# Editing a nanobody against a LexA DNA-binding domain-containing protein

The target is a LexA repressor DNA-binding domain-containing protein from Bacillus sp. FJAT-26390.

Target sequence: MDVIKRQDQILDFITSFISSNQHPPTVQQITDAVGLQSKSTTHGHLVRLKEKGILDWDYGDARTLRLVEDQVSE

Starting nanobody, numbered sequentially like the target: QVQLVESGGGLVRTGGSLRLSCAASGSLSRNKLWKWYRQAPGLQREWIATIVNGRYVLYASSVEGRFTGSRENEETVYLYLNNLEPEDTAVYYCEVRDAARGQSYWGQGTQVTVSS

Computed backbone of the complex, before any changes:
């Protein structure tokens, strides 16, 4: 599985979960949903998505996981 | 019920550019995922880009740096195809996922043909 495609799958799940539940999923829920073998691997993808400016969260508080809103300006 | 219409495909020479659009008709929830795919003859459909909350956030490695996108408005997104090569010949599709409704909507596709 391409790493970028895996990150797309994670985004799909997070977006759907937040929309349905009004709170973010846990790292374990993400891990299970996309078929990864460990939370450590999942967390690595989440960090990559945060570095890309797609996701954010407060340090040490996974309950604050959120999608970064787009500020369209030019 | 939501319908998507892709447009902007056509015949272009190698090195050329095209602008594709995906327009939704009907009502969508505000927080939606848009995706672009393409399918060349005899191949499986390939994911190429994802848009979250109106922003193009991921591009497949095969198109990164050559394809870029922008949002026109809440119901329309564009995909700019630059430096096109014959291997980019495919039908291009958009998908909108309405996560609040648990629904996925697809367009009919727009043909892109790149001649040498």
């Amino acid at each position: 599985m391409d790493v970028i495609k895996r990150q797309d799958q994670i985004l799909d799940f997070i977006t759907s979960f937040i929309s349905s539940n009004q709170h973010p999923p846990t790292v374990q829920q993400i891990t299970d949903a996309v078929g990864l073998q460990s939370k450590s691997t999942t967390h690595g993808h989440l960090v990559r998505l945060k570095e890309k400016g797609i996701l954010d969260w407060d340090y040490g508080d996974a309950r604050t996981l959120r999608l970064v809103e787009d500020q369209v300006s030019e | 019920q939501v319908q998507l219409v892709e447009s902007g495909g056509g015949l272009v020479r190698t090195g050329g550019s095209l602008r594709l659009s995906c327009a939704a008709s009907g009502s969508l929830s505000r927080n939606k995922l848009w995706k672009w795919y393409r399918q060349a003859p005899g191949l499986q459909r390939e994911w190429i880009a994802t848009i979250v909350n109106g922003r193009y956030v991921l591009y497949a490695s095969s198109v990164e740096g050559r394809f870029t996108g922008s949002r026109e408005n809440e119901e329309t997104v564009y995909l700019y195809l630059n430096n096109l090569e014959p291997e980019d010949t495919a039908v291009y599709y958009c998908e909108v996922r309405d996560a609040a409704r648990g629904q996925s909507y697809w367009g009919q596709g727009t043909q892109v043909t790149v001649s040498s």

All structures and binding effects here are computed rather than measured.

## CDR2 and the target surface around D8 and I54

The first mutant carries R55→H, replacing a binder arginine that hydrogen-bonds to the backbone of target G53. Its predicted affinity roughly equals that of the starting design, which remains the incumbent. H55 only grazes target D70, so the lost bond seems dispensable.

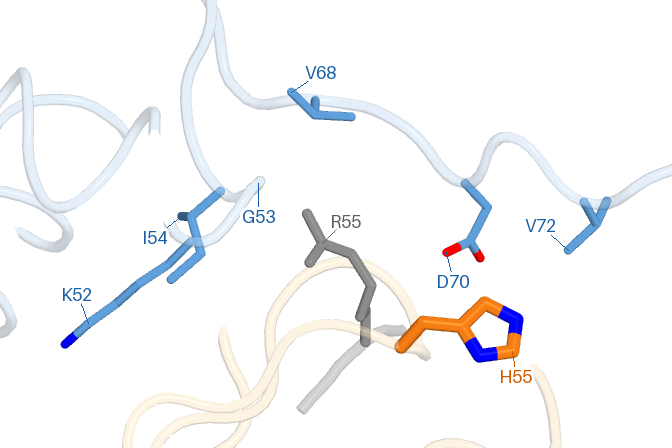
R55→H near target G53, I54 and D70, with the old side chain gray, the new one orange and target residues blue. Here and below, any dashes link polar atoms that lie close in one sampled model; the description keeps to bonds found in a majority of the models.

Next come L33→T, G54→R and L58→H together. Binder L33 rests against target D12 and T15, G54 brushes target D70, and L58 sits against target I4, D8 and I54. The binder ends up binding far worse in the prediction. No reliable placement emerges, and the damage cannot be assigned to one edit.

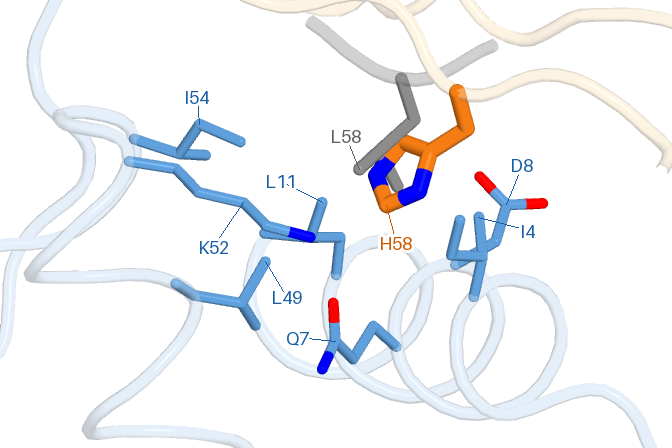
L58→H among target I4, D8, L49 and I54.

T50→P, L58→F and Y59→H change the same leucine, a threonine that hydrogen-bonds to target D8, and a tyrosine that skims target I4. Engineered into the incumbent, they greatly loosen predicted binding. The docking is uncertain; proline's lack of a hydroxyl for target D8 is one possible cause.

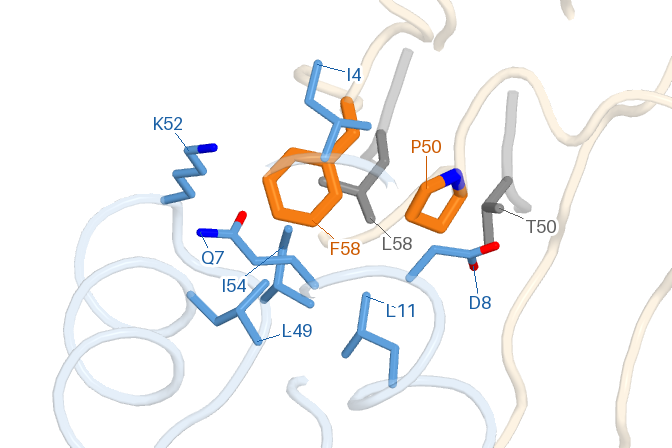
L58→F and T50→P near target I4, D8 and L11.

T50→Y changes only that threonine partner of target D8. The affinity computed for this mutant trails the incumbent's by a wide margin. There is no dependable model of the complex, but tyrosine probably holds its hydroxyl too far out to substitute for threonine's.

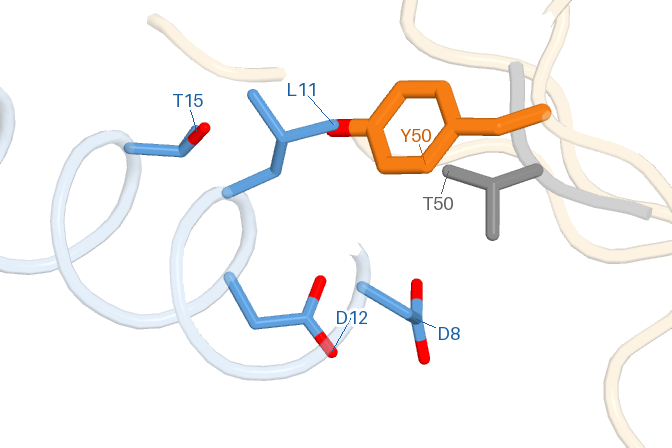
T50→Y beside target D8, L11 and D12.

## CDR1, CDR3 and the target helix

Binder K35 forms salt bridges with target D8 and D12. As for K35→H, the binder is expected to bind worse. Its position on the target becomes uncertain. Histidine, shorter and mostly neutral, is probably a poor partner for these carboxylates.

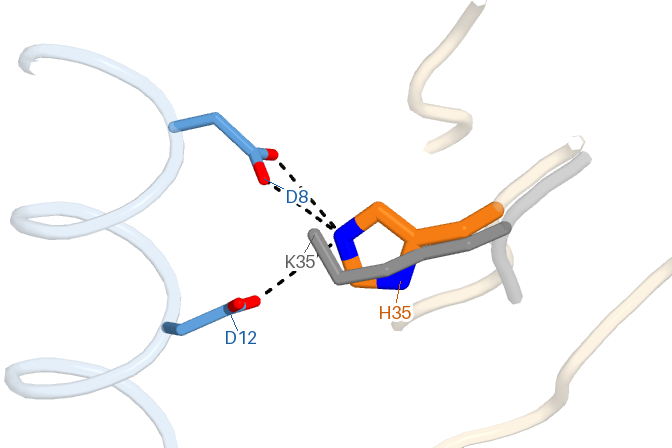
K35→H facing target D8 and D12.

A99→P replaces a CDR3 alanine that lightly touches target S16, S19 and S20. The edit approximately preserves modelled binding and is not carried forward. P99 lies against target T15 and S19, and its backbone hydrogen-bonds to the latter, with no evident benefit.

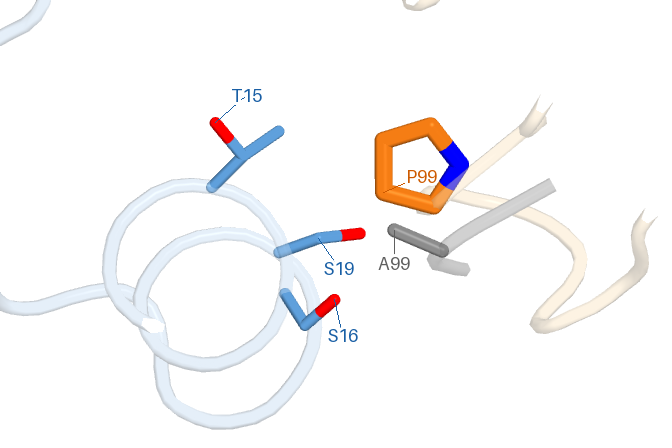
A99→P beside target T15, S16 and S19.

N31→V, K35→G and A99→I alter that alanine, the lysine bridging target D8 and D12, and an asparagine grazing target E69. The predicted affinity falls short of the incumbent's. No arrangement can be trusted. Removing the charge at 35 is a plausible cause, consistent with K35→H, though not isolated here.

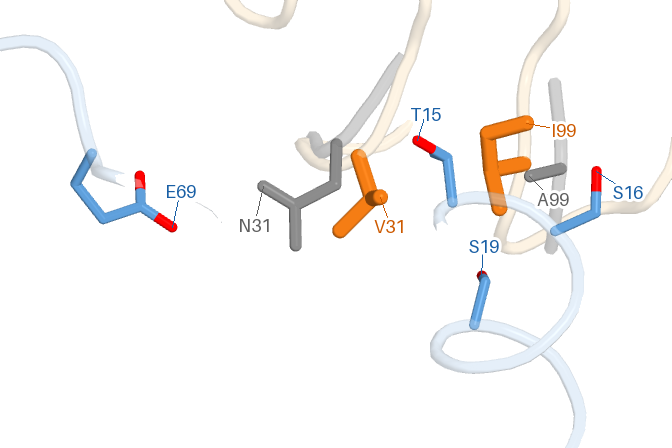
A99→I and N31→V, laid onto the earlier design's pose, near target T15, S16, S19 and E69.

## CDR2 from position 50 to 58

T50→H puts an imidazole in place of the hydroxyl bonded to target D8. The binder comes out binding worse in the calculation, with no well-defined docking. Alongside the proline and tyrosine mutants, this suggests that the site needs threonine's compact shape as well as a hydrogen-bond donor.

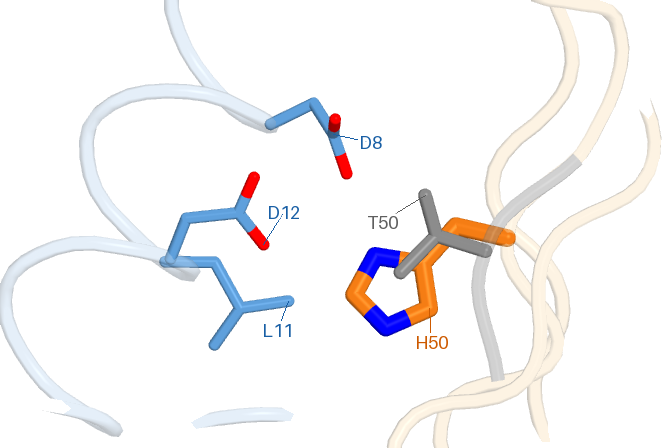
T50→H near target D8, L11 and D12.

G54→Y, V57→T and L58→V replace the glycine near target D70, a valine resting on target I54, and the leucine covering target I4, D8 and I54. Together they sharply weaken predicted binding. Without a credible complex, added bulk at 54 cannot be separated from reduced nonpolar surface at 57 and 58.

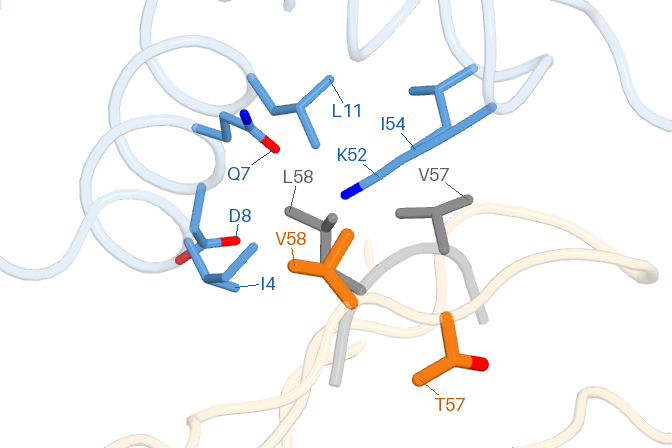
L58→V and V57→T near target I4, D8 and I54.

L58→H now appears alone, at the leucine contacting target I4, D8 and I54. Its computed affinity trails that of the incumbent, still the starting design. H58 keeps touching target I4 and hydrogen-bonds to target Q7, D8 and K52, but leaves target I54. Among other shifts, binder K35 loses its salt bridge to target D8 and binder W47 its contact there. The new polar bonds apparently do not repay these losses.

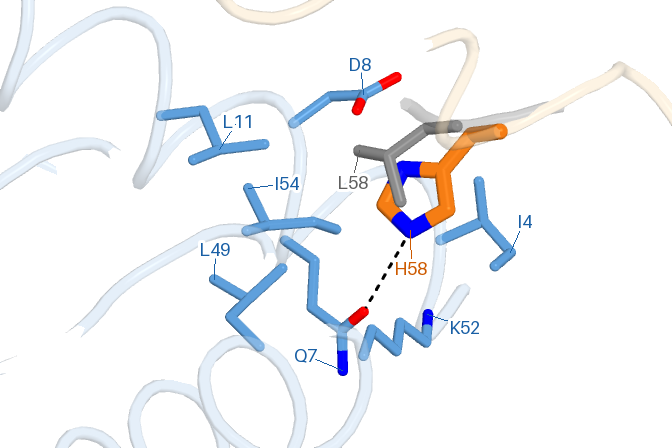
L58→H among target I4, Q7, D8, K52 and I54.

Y56→N replaces a tyrosine with no persistent target contact. With this edit, the binder is predicted to bind better, and the mutant becomes the incumbent. N56 hydrogen-bonds to the backbone of target V68, while binder L58 gains contact with target L49. The smaller amide may let CDR2 settle closer.

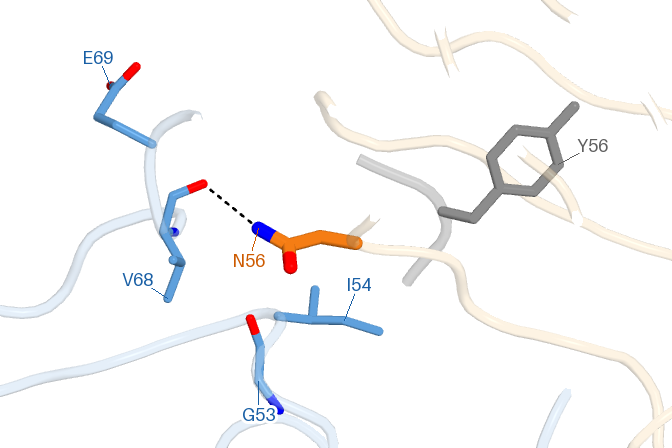
Y56→N near target G53, I54 and V68, with the old binder laid onto the new pose.

## Around target D12 and S19

G54→S, R97→K and A99→F arrive together. In the incumbent, the G54 backbone hydrogen-bonds to target D70, R97 forms a salt bridge with target D12, and A99 touches target T15. The edits tighten modelled binding, and all are carried forward. S54 adds a side-chain hydrogen bond to target D70, K97 keeps the salt bridge, and F99 spreads over target T15 and S16. The hydroxyl and the broad ring may both help, but neither is tested alone.

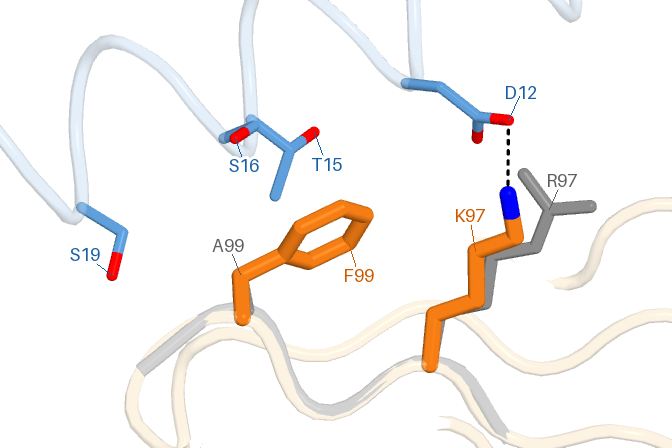
A99→F and R97→K along target D12, T15, S16 and S19.

K35→R exchanges the lysine paired with target D8 and D12. The predicted affinity exceeds the incumbent's, so this mutant takes over. R35 keeps both salt bridges. Binder N31 gains a hydrogen bond to target S19, binder V52 and N56 meet target L11 and I54 respectively, and binder L33 leaves target D12 and T15. The broad guanidinium group probably spans the aspartates better than lysine's amine.

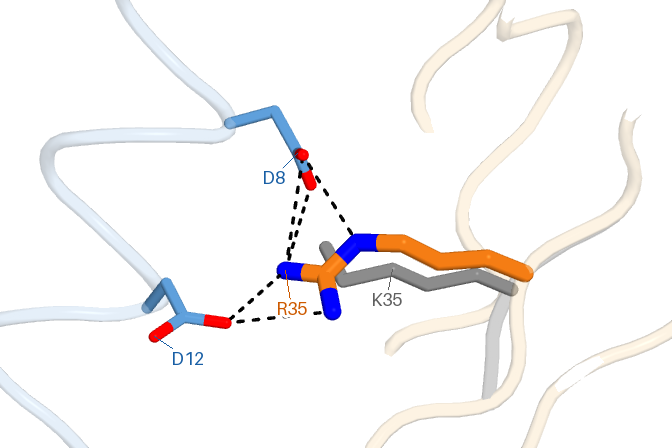
K35→R facing target D8 and D12.

The next mutant combines S54→G, N56→Y and F99→Y. S54 bonds to target D70; N56 now bonds to the target G53 backbone and touches target I54; F99 covers target D12, T15 and S16. The binder ends up with weaker predicted binding, and the incumbent stays. G54 keeps only its backbone bond, and Y56 rests on target K52 and G53 without a hydrogen bond. Y99 bonds to target D12 while binder R35 loses its bridge there, possibly through competition. Any of the edits could contribute.

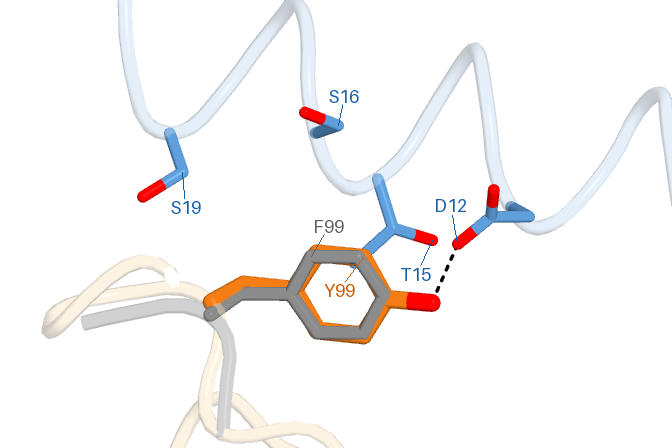
F99→Y beside target D12, T15, S16 and S19.

N31→Y, L33→A and Q103→R replace the asparagine bonded to target S19, a leucine now resting on target L11, and a glutamine with no lasting contact. Engineered into the incumbent, they greatly loosen computed binding. Y31 lies across target T15, I18, S19 and L67, while neither A33 nor R103 engages the target steadily. Binder R30 gains a salt bridge to target E69, but binder F99 loses its backbone bond to target S19. Losing those bonds to the serine and the leucine's contact may outweigh the gains.

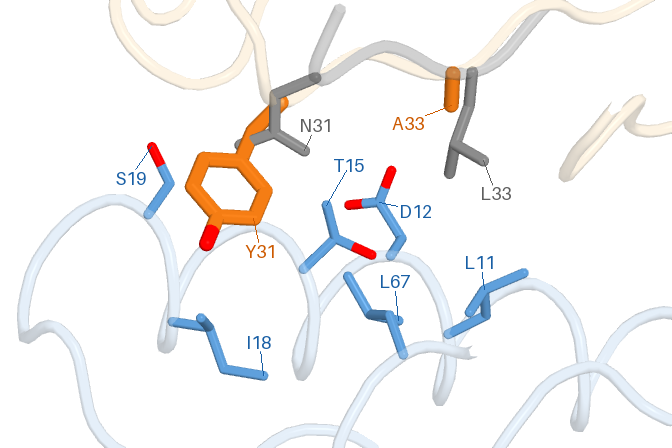
N31→Y and L33→A near target L11, T15, I18, S19 and L67.

## The nonpolar patch at target L11 and I54

V52→L enlarges a binder valine nestled against target L11 and I54. The expected affinity trails the incumbent's. L52 retains only target I54, which binder N56 stops touching. The longer side chain probably fits poorly and nudges the loop.

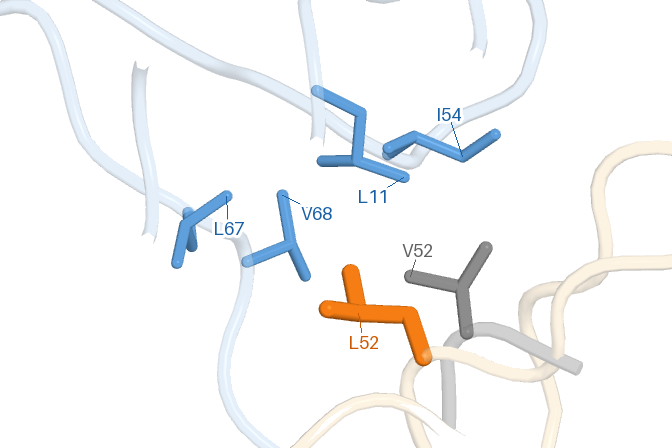
V52→L among target L11, I54, L67 and V68.

L33→G, L58→F and K97→L change the leucine on target L11, the leucine spanning target I4, D8, L49, K52 and I54, and the lysine paired with target D12. Here the binder is predicted to bind far worse, with no trustworthy placement. Lost packing, crowding and lost charge are all possible causes.

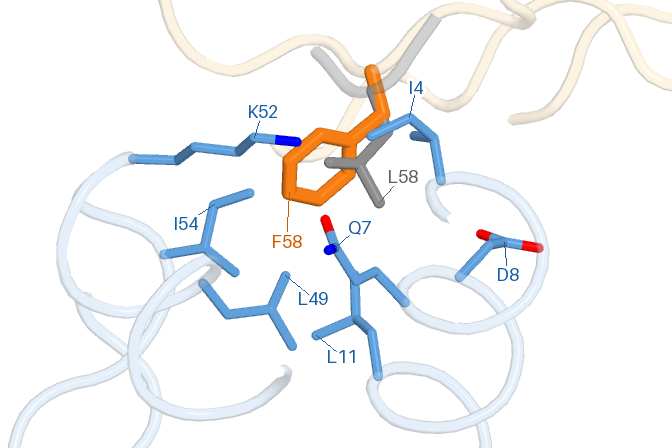
L58→F, laid onto the earlier design's pose, near target I4, D8, L49 and I54.

## What this target wants from a binder

The best design overall carries K35→R, G54→S, Y56→N, R97→K and A99→F. It is predicted to bind far better than the start, with a confidently modelled interface.

Final sequence: QVQLVESGGGLVRTGGSLRLSCAASGSLSRNKLWRWYRQAPGLQREWIATIVNSRNVLYASSVEGRFTGSRENEETVYLYLNNLEPEDTAVYYCEVKDFARGQSYWGQGTQVTVSS

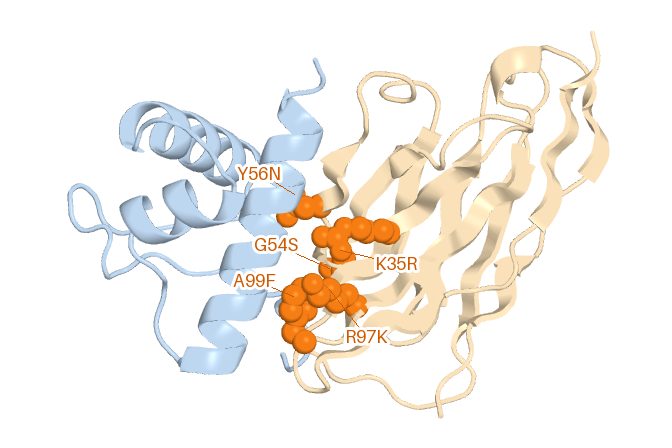
The final complex, with the target pale blue, the binder pale orange and side chains that differ from the start as orange spheres.

The predictions favor long, positive side chains facing target D8 and D12: arginine at binder position 35, supported by lysine or arginine at 97. They also favor compact threonine at 50 to hydrogen-bond with target D8.

Beside these charges, the models prefer closely fitted nonpolar residues. Binder V52 and L33 meet target L11, binder L58 covers target I4, L49 and I54, and framework W47 rests on target I4, K5 and D8.

At the edges, the predictions favor asparagine over tyrosine at 56, within reach of the target backbone. Binder S54 at target D70 and F99 along target T15 and S16 are supported only as part of a group. Binder N31 and the F99 backbone hold target S19.

The predictions argue against removing the charge at 35, placing large rings at 50, lengthening V52 or making L58 polar. New hydrogen bonds seem to offer little when they disrupt the salt bridges to target D8 and D12.